A phenylalanine on a strand of the FlgD Ig-like domain-containing protein from a Gemmatimonadota bacterium marks the binding site, meeting all three CDR loops of the starting nanobody. Hydrophobic side chains and lysines lie around it, and a nearby loop offers hydrogen-bonding groups.

Target sequence: MREDDPPKGFKLEQNYPNPFNPETRIPFTLDESLFEDGEPPAVSIRIFNILTQYVASPVALRVPGGDRLPVLQMEYPAPGRYEAYWDGRDRNGNLVASGIYLVQMTVGGKKDFIKMFVTK

Starting nanobody: QVQLVESGGGSVQAGGSLRLSCAASGNTSSIKIVGWFRQAPGKEREGVAALNRMLNVTYYADSVKGRFTVSLDNAKNTVYLQMNSLKPEDTALYYCAAVDSLVDLPNIRPSEFDYWGQGTQVTVSA

A model of the two together, with the target as the first chain:
């Protein structure tokens, strides 16, 4: 088994604004290496609260066929920099509590993480 | 890859204490969640405790809450399970497990964990 992993091919960037109330944008990049086999990469972005409970996924922005849909196994068409949008609401439509939230981005079994700060 | 090795199991009388250790090696920086599981003969493997390394927050099964404590020594890449006030019902093979993703932790499920140790036996006599 390998001792080190190859480069991920993507990067989750710090959200802005941060802290935020109630909405934020979550930038990320997809490198050309993710597209080398001719299949579009599937991206999932999940947001967890301080209790490590999944609360929401942000929606895709300006993605053909995926605009304003949750970024869950969403296929992206090309390398580049993208943003996802979160309105600060959980899956029931309620504004979440102030505090720390964890963001997990997953592509091809590899992961990247940031912390976000919700303020009221 | 991550390797996990448990130690510290043994036999004690009811009311006693044991401290289990789980030493991790390999690509440990990727690990986000560490958990302890146990399996008694003829029963399903069940979650005992878990730790979210990003938040340093711990979770416990109701049956061990207040008696068991999970802790982490980052310098040694070692996770501990301090087991106090042991009962015969705690008799089981105890496993350390880990995963490199966030999972819904209040439900400490074996299927969510990718890396497992060999287990260490804990036997509690009446």
């Amino acid at each position: 088994m390998r001792e080190d992993d190859p480069p991920k091919g993507f990067k989750l960037e710090q959200n802005y604004p941060n802290p935020f109330n109630p909405e934020t944008r979550i930038p990320f990049t997809l490198d050309e290496s993710l597209f080398e086999d001719g299949e579009p990469p599937a991206v999932s972005i999940r947001i967890f609260n301080i209790l490590t409970q999944y609360v929401a996924s942000p929606v895709a922005l300006r993605v053909p066929g995926g605009d304003r849909l949750p970024v869950l196994q969403m296929e992206y068409p090309a390398p580049g920099r993208y943003e996802a949008y979160w309105d600060g609401r959980d899956r029931n439509g309620n504004l979440v509590a102030s505090g720390i939230y964890l963001v997990q981005m997953t592509v091809g079994g590899k992961k990247d993480f940031i912390k976000m700060f919700v303020t009221k | 890859q991550v390797q996990l090795v448990e130690s510290g199991g043994g036999s004690v009388q009811a009311g006693g204490s044991l401290r289990l250790s789980c030493a991790a090696s390999g690509n440990t920086s990727s690990i986000k969640i560490v958990g302890w599981f146990r399996q008694a003969p003829g029963k399903e493997r069940e979650g005992v405790a878990a730790l979210n390394r990003m938040l340093n927050v711990t979770y416990y099964a109701d049956s061990v809450k207040g008696r068991f404590t999970v802790s982490l020594d980052n310098a040694k890449n070692t996770v501990y399970l301090q087991m106090n006030s042991l009962k015969p019902e705690d008799t089981a093979l105890y496993y350390c497990a880990a995963v490199d993703s966030l999972v819904d932790l209040p439900n400490i499920r074996p299927s969510e964990f990718d890396y497992w140790g060999q287990g260490t036996q804990v036997t509690v006599s009446a």

All structures and outcomes here are computed predictions of the interface, and none has been checked by experiment. Numbering is sequential along each chain, not by an antibody scheme. Every replacement is in the binder, and each trial is compared with the incumbent, the best design so far.

Trial 1 makes Leu105→Gln in CDR3, and predicted affinity is much lower. The leucine rests against target Thr52 and shares a backbone hydrogen bond with it. The variant cannot be placed reliably, so its contacts are unknown.

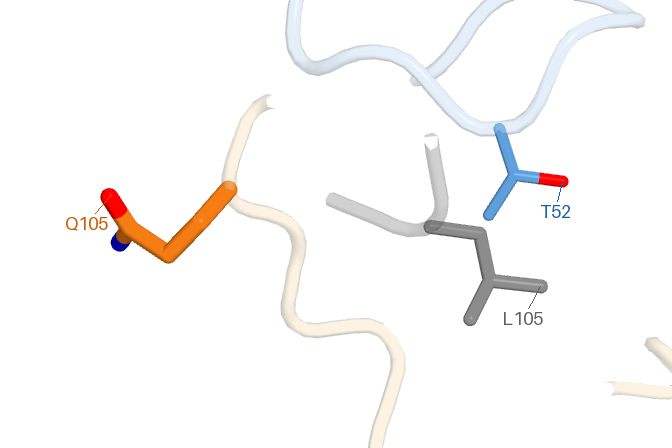
Leu105→Gln laid onto the earlier pose beside target Thr52, with the old side chain gray, the new one orange and the target blue. Here and below, any dashes link polar atoms that lie close in one sampled model; the discussion ignores those that don't recur across predictions.

Trial 2 pairs Leu55→Val in CDR2 with Ser101→Ala in CDR3. Predicted affinity is higher, and both enter the incumbent. Valine keeps the contacts with target Ile50 and Leu102, alanine stays against target Lys111, and binder Val57 now reaches Ile50. The shorter side chain at 55 may let CDR2 settle closer.

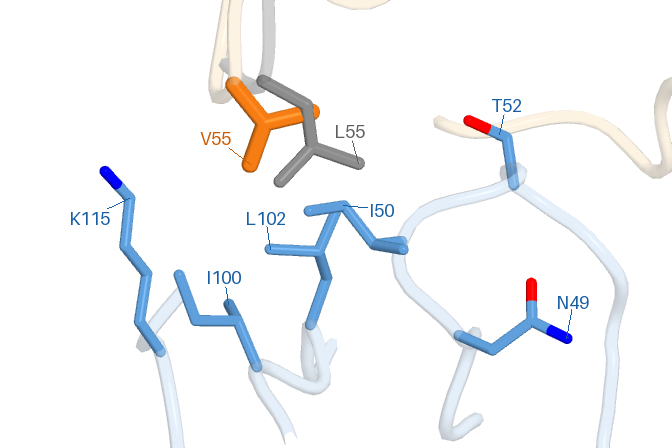
Leu55→Val among target Ile50, Ile100, Leu102 and Lys115.

In trial 3, Val55→Phe and Tyr59→Leu in CDR2 give much lower predicted affinity. Phenylalanine reaches further, to target Ile100 and Lys115, but leucine cannot make the tyrosine's hydrogen bonds to target Ile50, Leu51 and Thr52. Binder Met54 also loses its backbone hydrogen bond to Lys115. The polar losses plausibly outweigh the added packing.

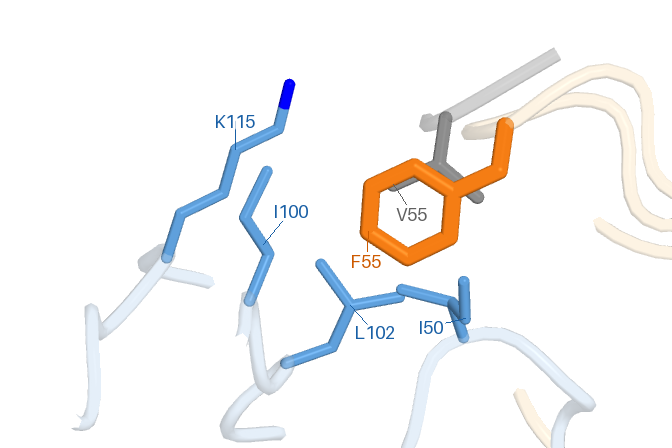
Val55→Phe with target Ile50, Ile100, Leu102 and Lys115.

Trial 4 combines Gly26→Leu in CDR1 with Leu105→Tyr, and predicted affinity is lower. Position 26 has little target contact in either form. Tyrosine keeps the backbone bond to target Thr52 but shifts its packing to target Gln53, which binder Pro106 no longer touches. Binder Asn27 also loses its hydrogen bond to target Asp5, so either replacement could be responsible.

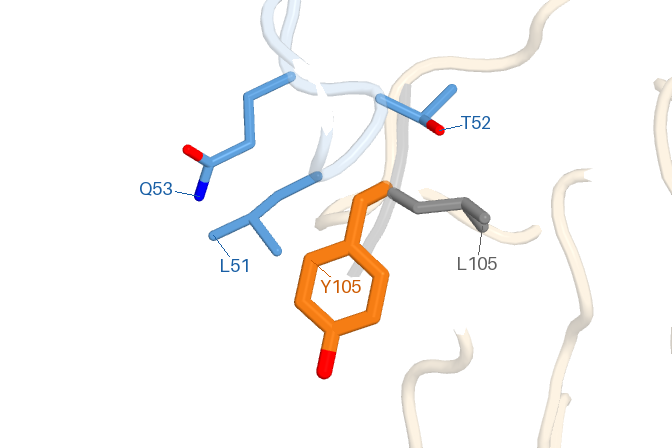
Leu105→Tyr beside target Leu51, Thr52 and Gln53.

With Ala101→Arg and Leu102→Ile in CDR3, trial 5 has much lower predicted affinity. The contacts do not explain this: isoleucine, like leucine, meets target Phe48, Leu102, Gln104 and Phe113, and arginine still lies against target Lys111. Charge repulsion from that lysine or a poorer fit of the β-branched isoleucine may contribute.

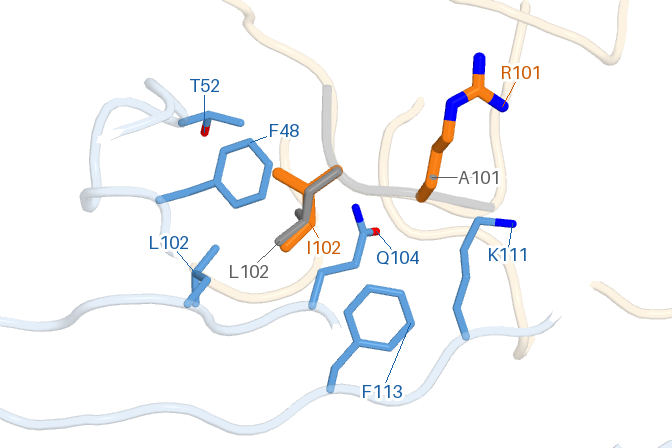
Ala101→Arg and Leu102→Ile with target Phe48, Leu102, Gln104, Lys111 and Phe113.

Trial 6 introduces Met54→Ser in CDR2 and Asp100→Phe in CDR3; predicted affinity is far lower. In the incumbent, methionine covers target Leu102 and Phe113, and aspartate forms a salt bridge with target Lys111. No reliable pose emerges for the variant, perhaps because it gives up both hydrophobic bulk and a complementary charge.

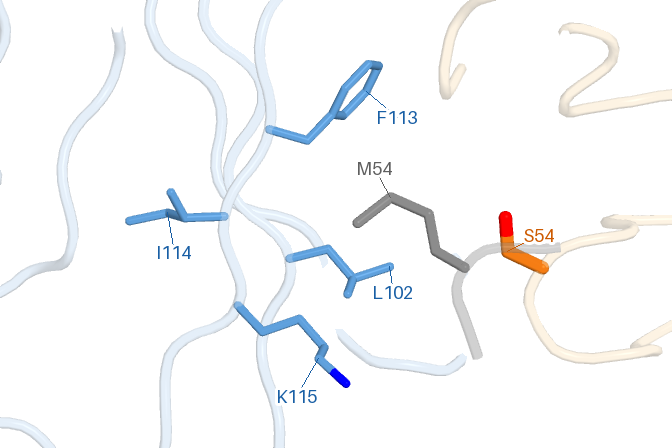
Met54→Ser with target Leu102, Phe113, Ile114 and Lys115.

The lone reversion Val55→Leu in trial 7 leaves predicted affinity much lower. Both residues touch target Ile50 and Leu102, so the contacts offer no explanation. The comparison does isolate a preference for valine in this setting, possibly because space is tight.

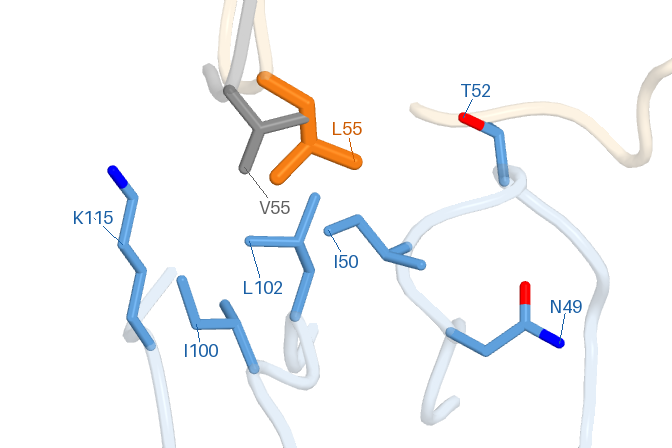
Val55→Leu among target Ile50, Ile100, Leu102 and Lys115.

Trial 8 makes Asn52→Leu in CDR2, and predicted affinity is lower. A hydrogen bond to target Thr52 gives way to nonpolar contact with target Thr52 and Leu102. Binder Leu105 gains a bond to Thr52, but binder Met54 loses its backbone bond to target Lys115, suggesting that the leucine displaces CDR2.

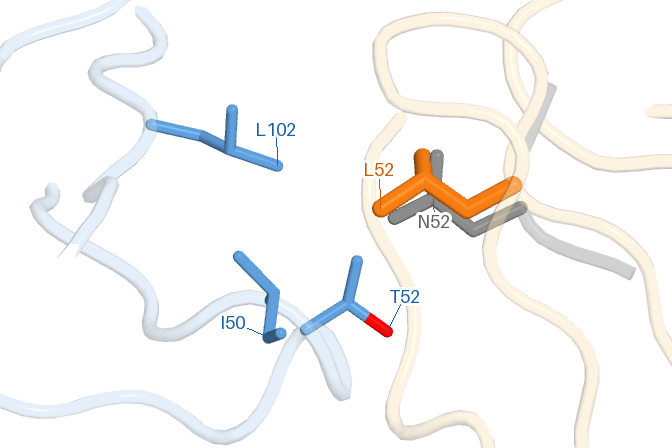
Asn52→Leu beside target Ile50, Thr52 and Leu102.

For Lys32→Arg in CDR1 with Ala101→Ser, in trial 9, predicted affinity is lower. Position 32 still lies against target Phe113, and position 101 against target Lys111. These unchanged contacts leave the cause unresolved.

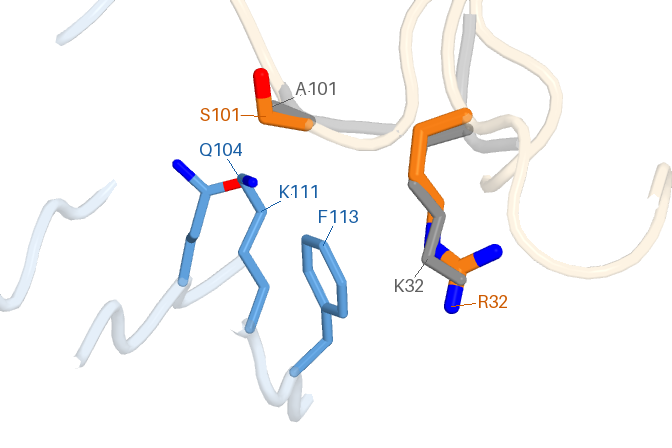
Lys32→Arg and Ala101→Ser with target Gln104, Lys111 and Phe113.

Trial 10 joins Gly26→Ala with Val55→Tyr and yields lower predicted affinity. Alanine finds no lasting contact, while tyrosine keeps valine's partners. Binder Met54 loses its hold on target Phe113 and Lys115, and binder Asn27 its bond to target Asp5. As in trial 3, a ring at 55 may disturb the neighbouring methionine.

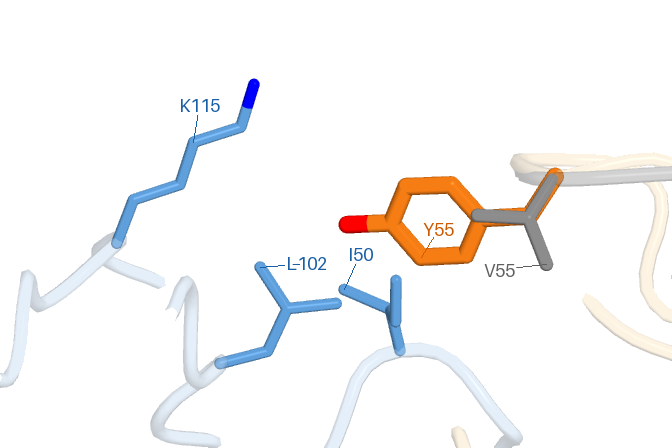
Val55→Tyr with target Ile50, Leu102 and Lys115, the old binder laid onto the new pose.

Trial 11 makes Pro106→Val in CDR3. Predicted affinity is higher, and this variant becomes the incumbent. Valine only grazes target Gln53, where proline sits firmly. However, binder Asp104 now contacts Gln53 and pairs its backbone with that of target Thr52, and the backbone of binder Leu105 bonds to both target Leu51 and Thr52. Removing the rigid proline probably lets CDR3 align better with this loop.

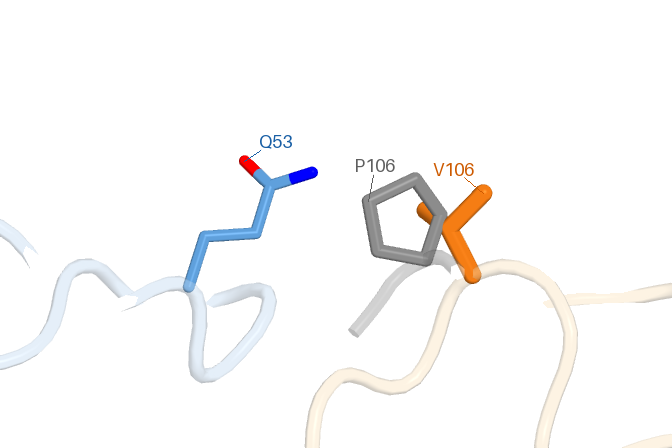
Pro106→Val beside target Gln53.

After Asn52→Ile in trial 12, predicted affinity is much lower. The asparagine now only brushes the target, whereas isoleucine presses on target Leu51 and Thr52. Binder Leu105 loses its packing against Leu51 and its bond to Thr52, so isoleucine may compete with CDR3 for the same space.

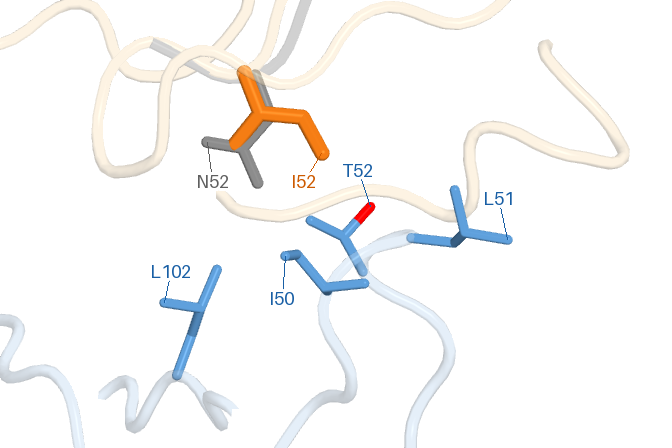
Asn52→Ile with target Ile50, Leu51, Thr52 and Leu102.

Trial 13 combines Leu102→His and Leu105→Ile, with far lower predicted affinity. Histidine keeps leucine's partners but puts a polar ring among target Phe48, Leu102 and Phe113, which is probably unfavorable. Isoleucine stays on target Leu51 without the bond to target Thr52, and binder Met54 loses its bond to target Lys115. The two replacements' effects cannot be separated.

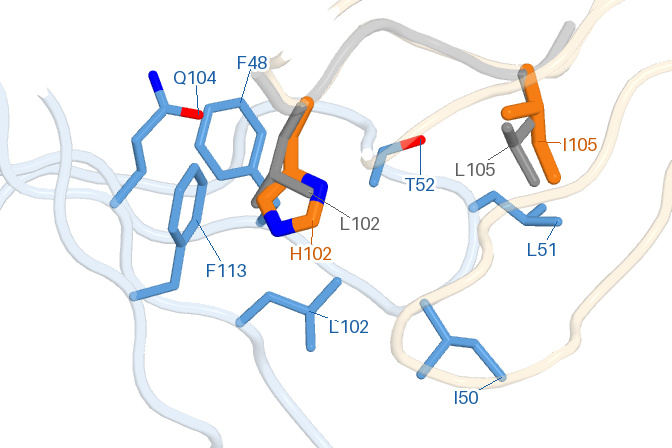
Leu102→His and Leu105→Ile with target Phe48, Leu51, Thr52, Leu102 and Phe113.

In trial 14, Lys32→Tyr and Asp100→Gln make predicted affinity much lower. Tyrosine retains the contact with target Phe113, position 100 remains only lightly engaged, and binder Val57 leaves target Ile50. Losing a negative charge near target Lys111 may matter, though the contacts explain little.

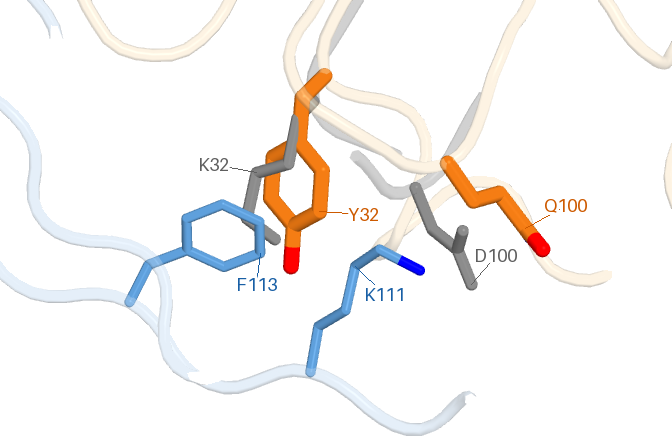
Lys32→Tyr and Asp100→Gln beside target Lys111 and Phe113.

Trial 15 pairs Asn52→Gly with Val55→Leu; predicted affinity is higher, and both are kept. Glycine makes no lasting contact, while leucine extends from target Ile50 to Ile100, Leu102 and Lys115. Binder Asp104 gains a hydrogen bond to target Gln53, although binder Val57 leaves Ile50 and binder Leu105 loses its bond to target Thr52. The contrast with trial 7 suggests that glycine makes room for leucine, but Val106 also distinguishes the two settings.

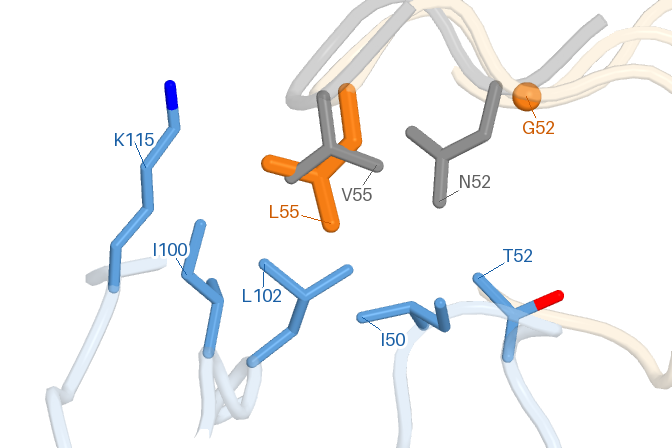
Asn52→Gly and Val55→Leu with target Ile50, Thr52, Ile100, Leu102 and Lys115.

The best design overall carries Asn52→Gly, Ser101→Ala and Pro106→Val, with position 55 back at leucine. Its interface is modelled with confidence, and its predicted affinity is much higher than that of the start.

Final nanobody: QVQLVESGGGSVQAGGSLRLSCAASGNTSSIKIVGWFRQAPGKEREGVAALGRMLNVTYYADSVKGRFTVSLDNAKNTVYLQMNSLKPEDTALYYCAAVDALVDLVNIRPSEFDYWGQGTQVTVSA

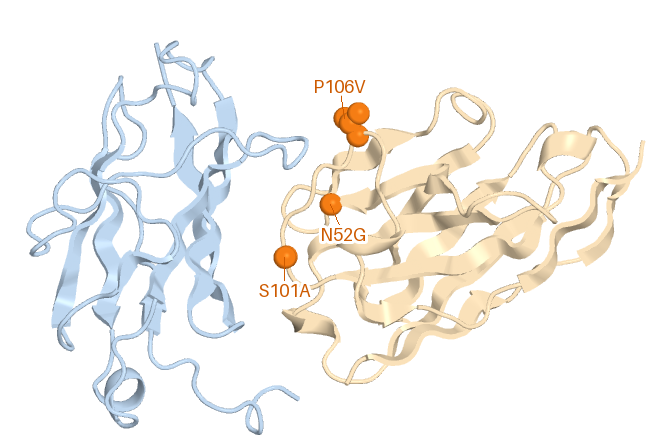
The final complex, with the target pale blue, the binder pale orange and side chains that differ from the start as orange spheres.

Against this target, the predictions favor flexible or aliphatic hydrophobic side chains over the strands: binder Met54 on target Leu102 and Phe113, and binder Leu102 on those two and Phe48. Binder position 55 does best as valine alongside Asn52, or as leucine with Gly52 and Val106. Along the target's Leu51–Gln53 loop, they favor backbone hydrogen bonds from binder residues 103 to 105, with leucine at 105 and valine rather than proline at 106.

Binder Lys32 on target Phe113, and Asp100 and Ala101 at target Lys111, appear worth keeping, although they, like binder Met54 and Leu102, are varied only in pairs. The predictions disfavor leucine or isoleucine at binder position 52 and glutamine at 105. On paired evidence, they also argue against aromatic rings at 55, a polar residue at 102, and removing negative or adding positive charge near target Lys111.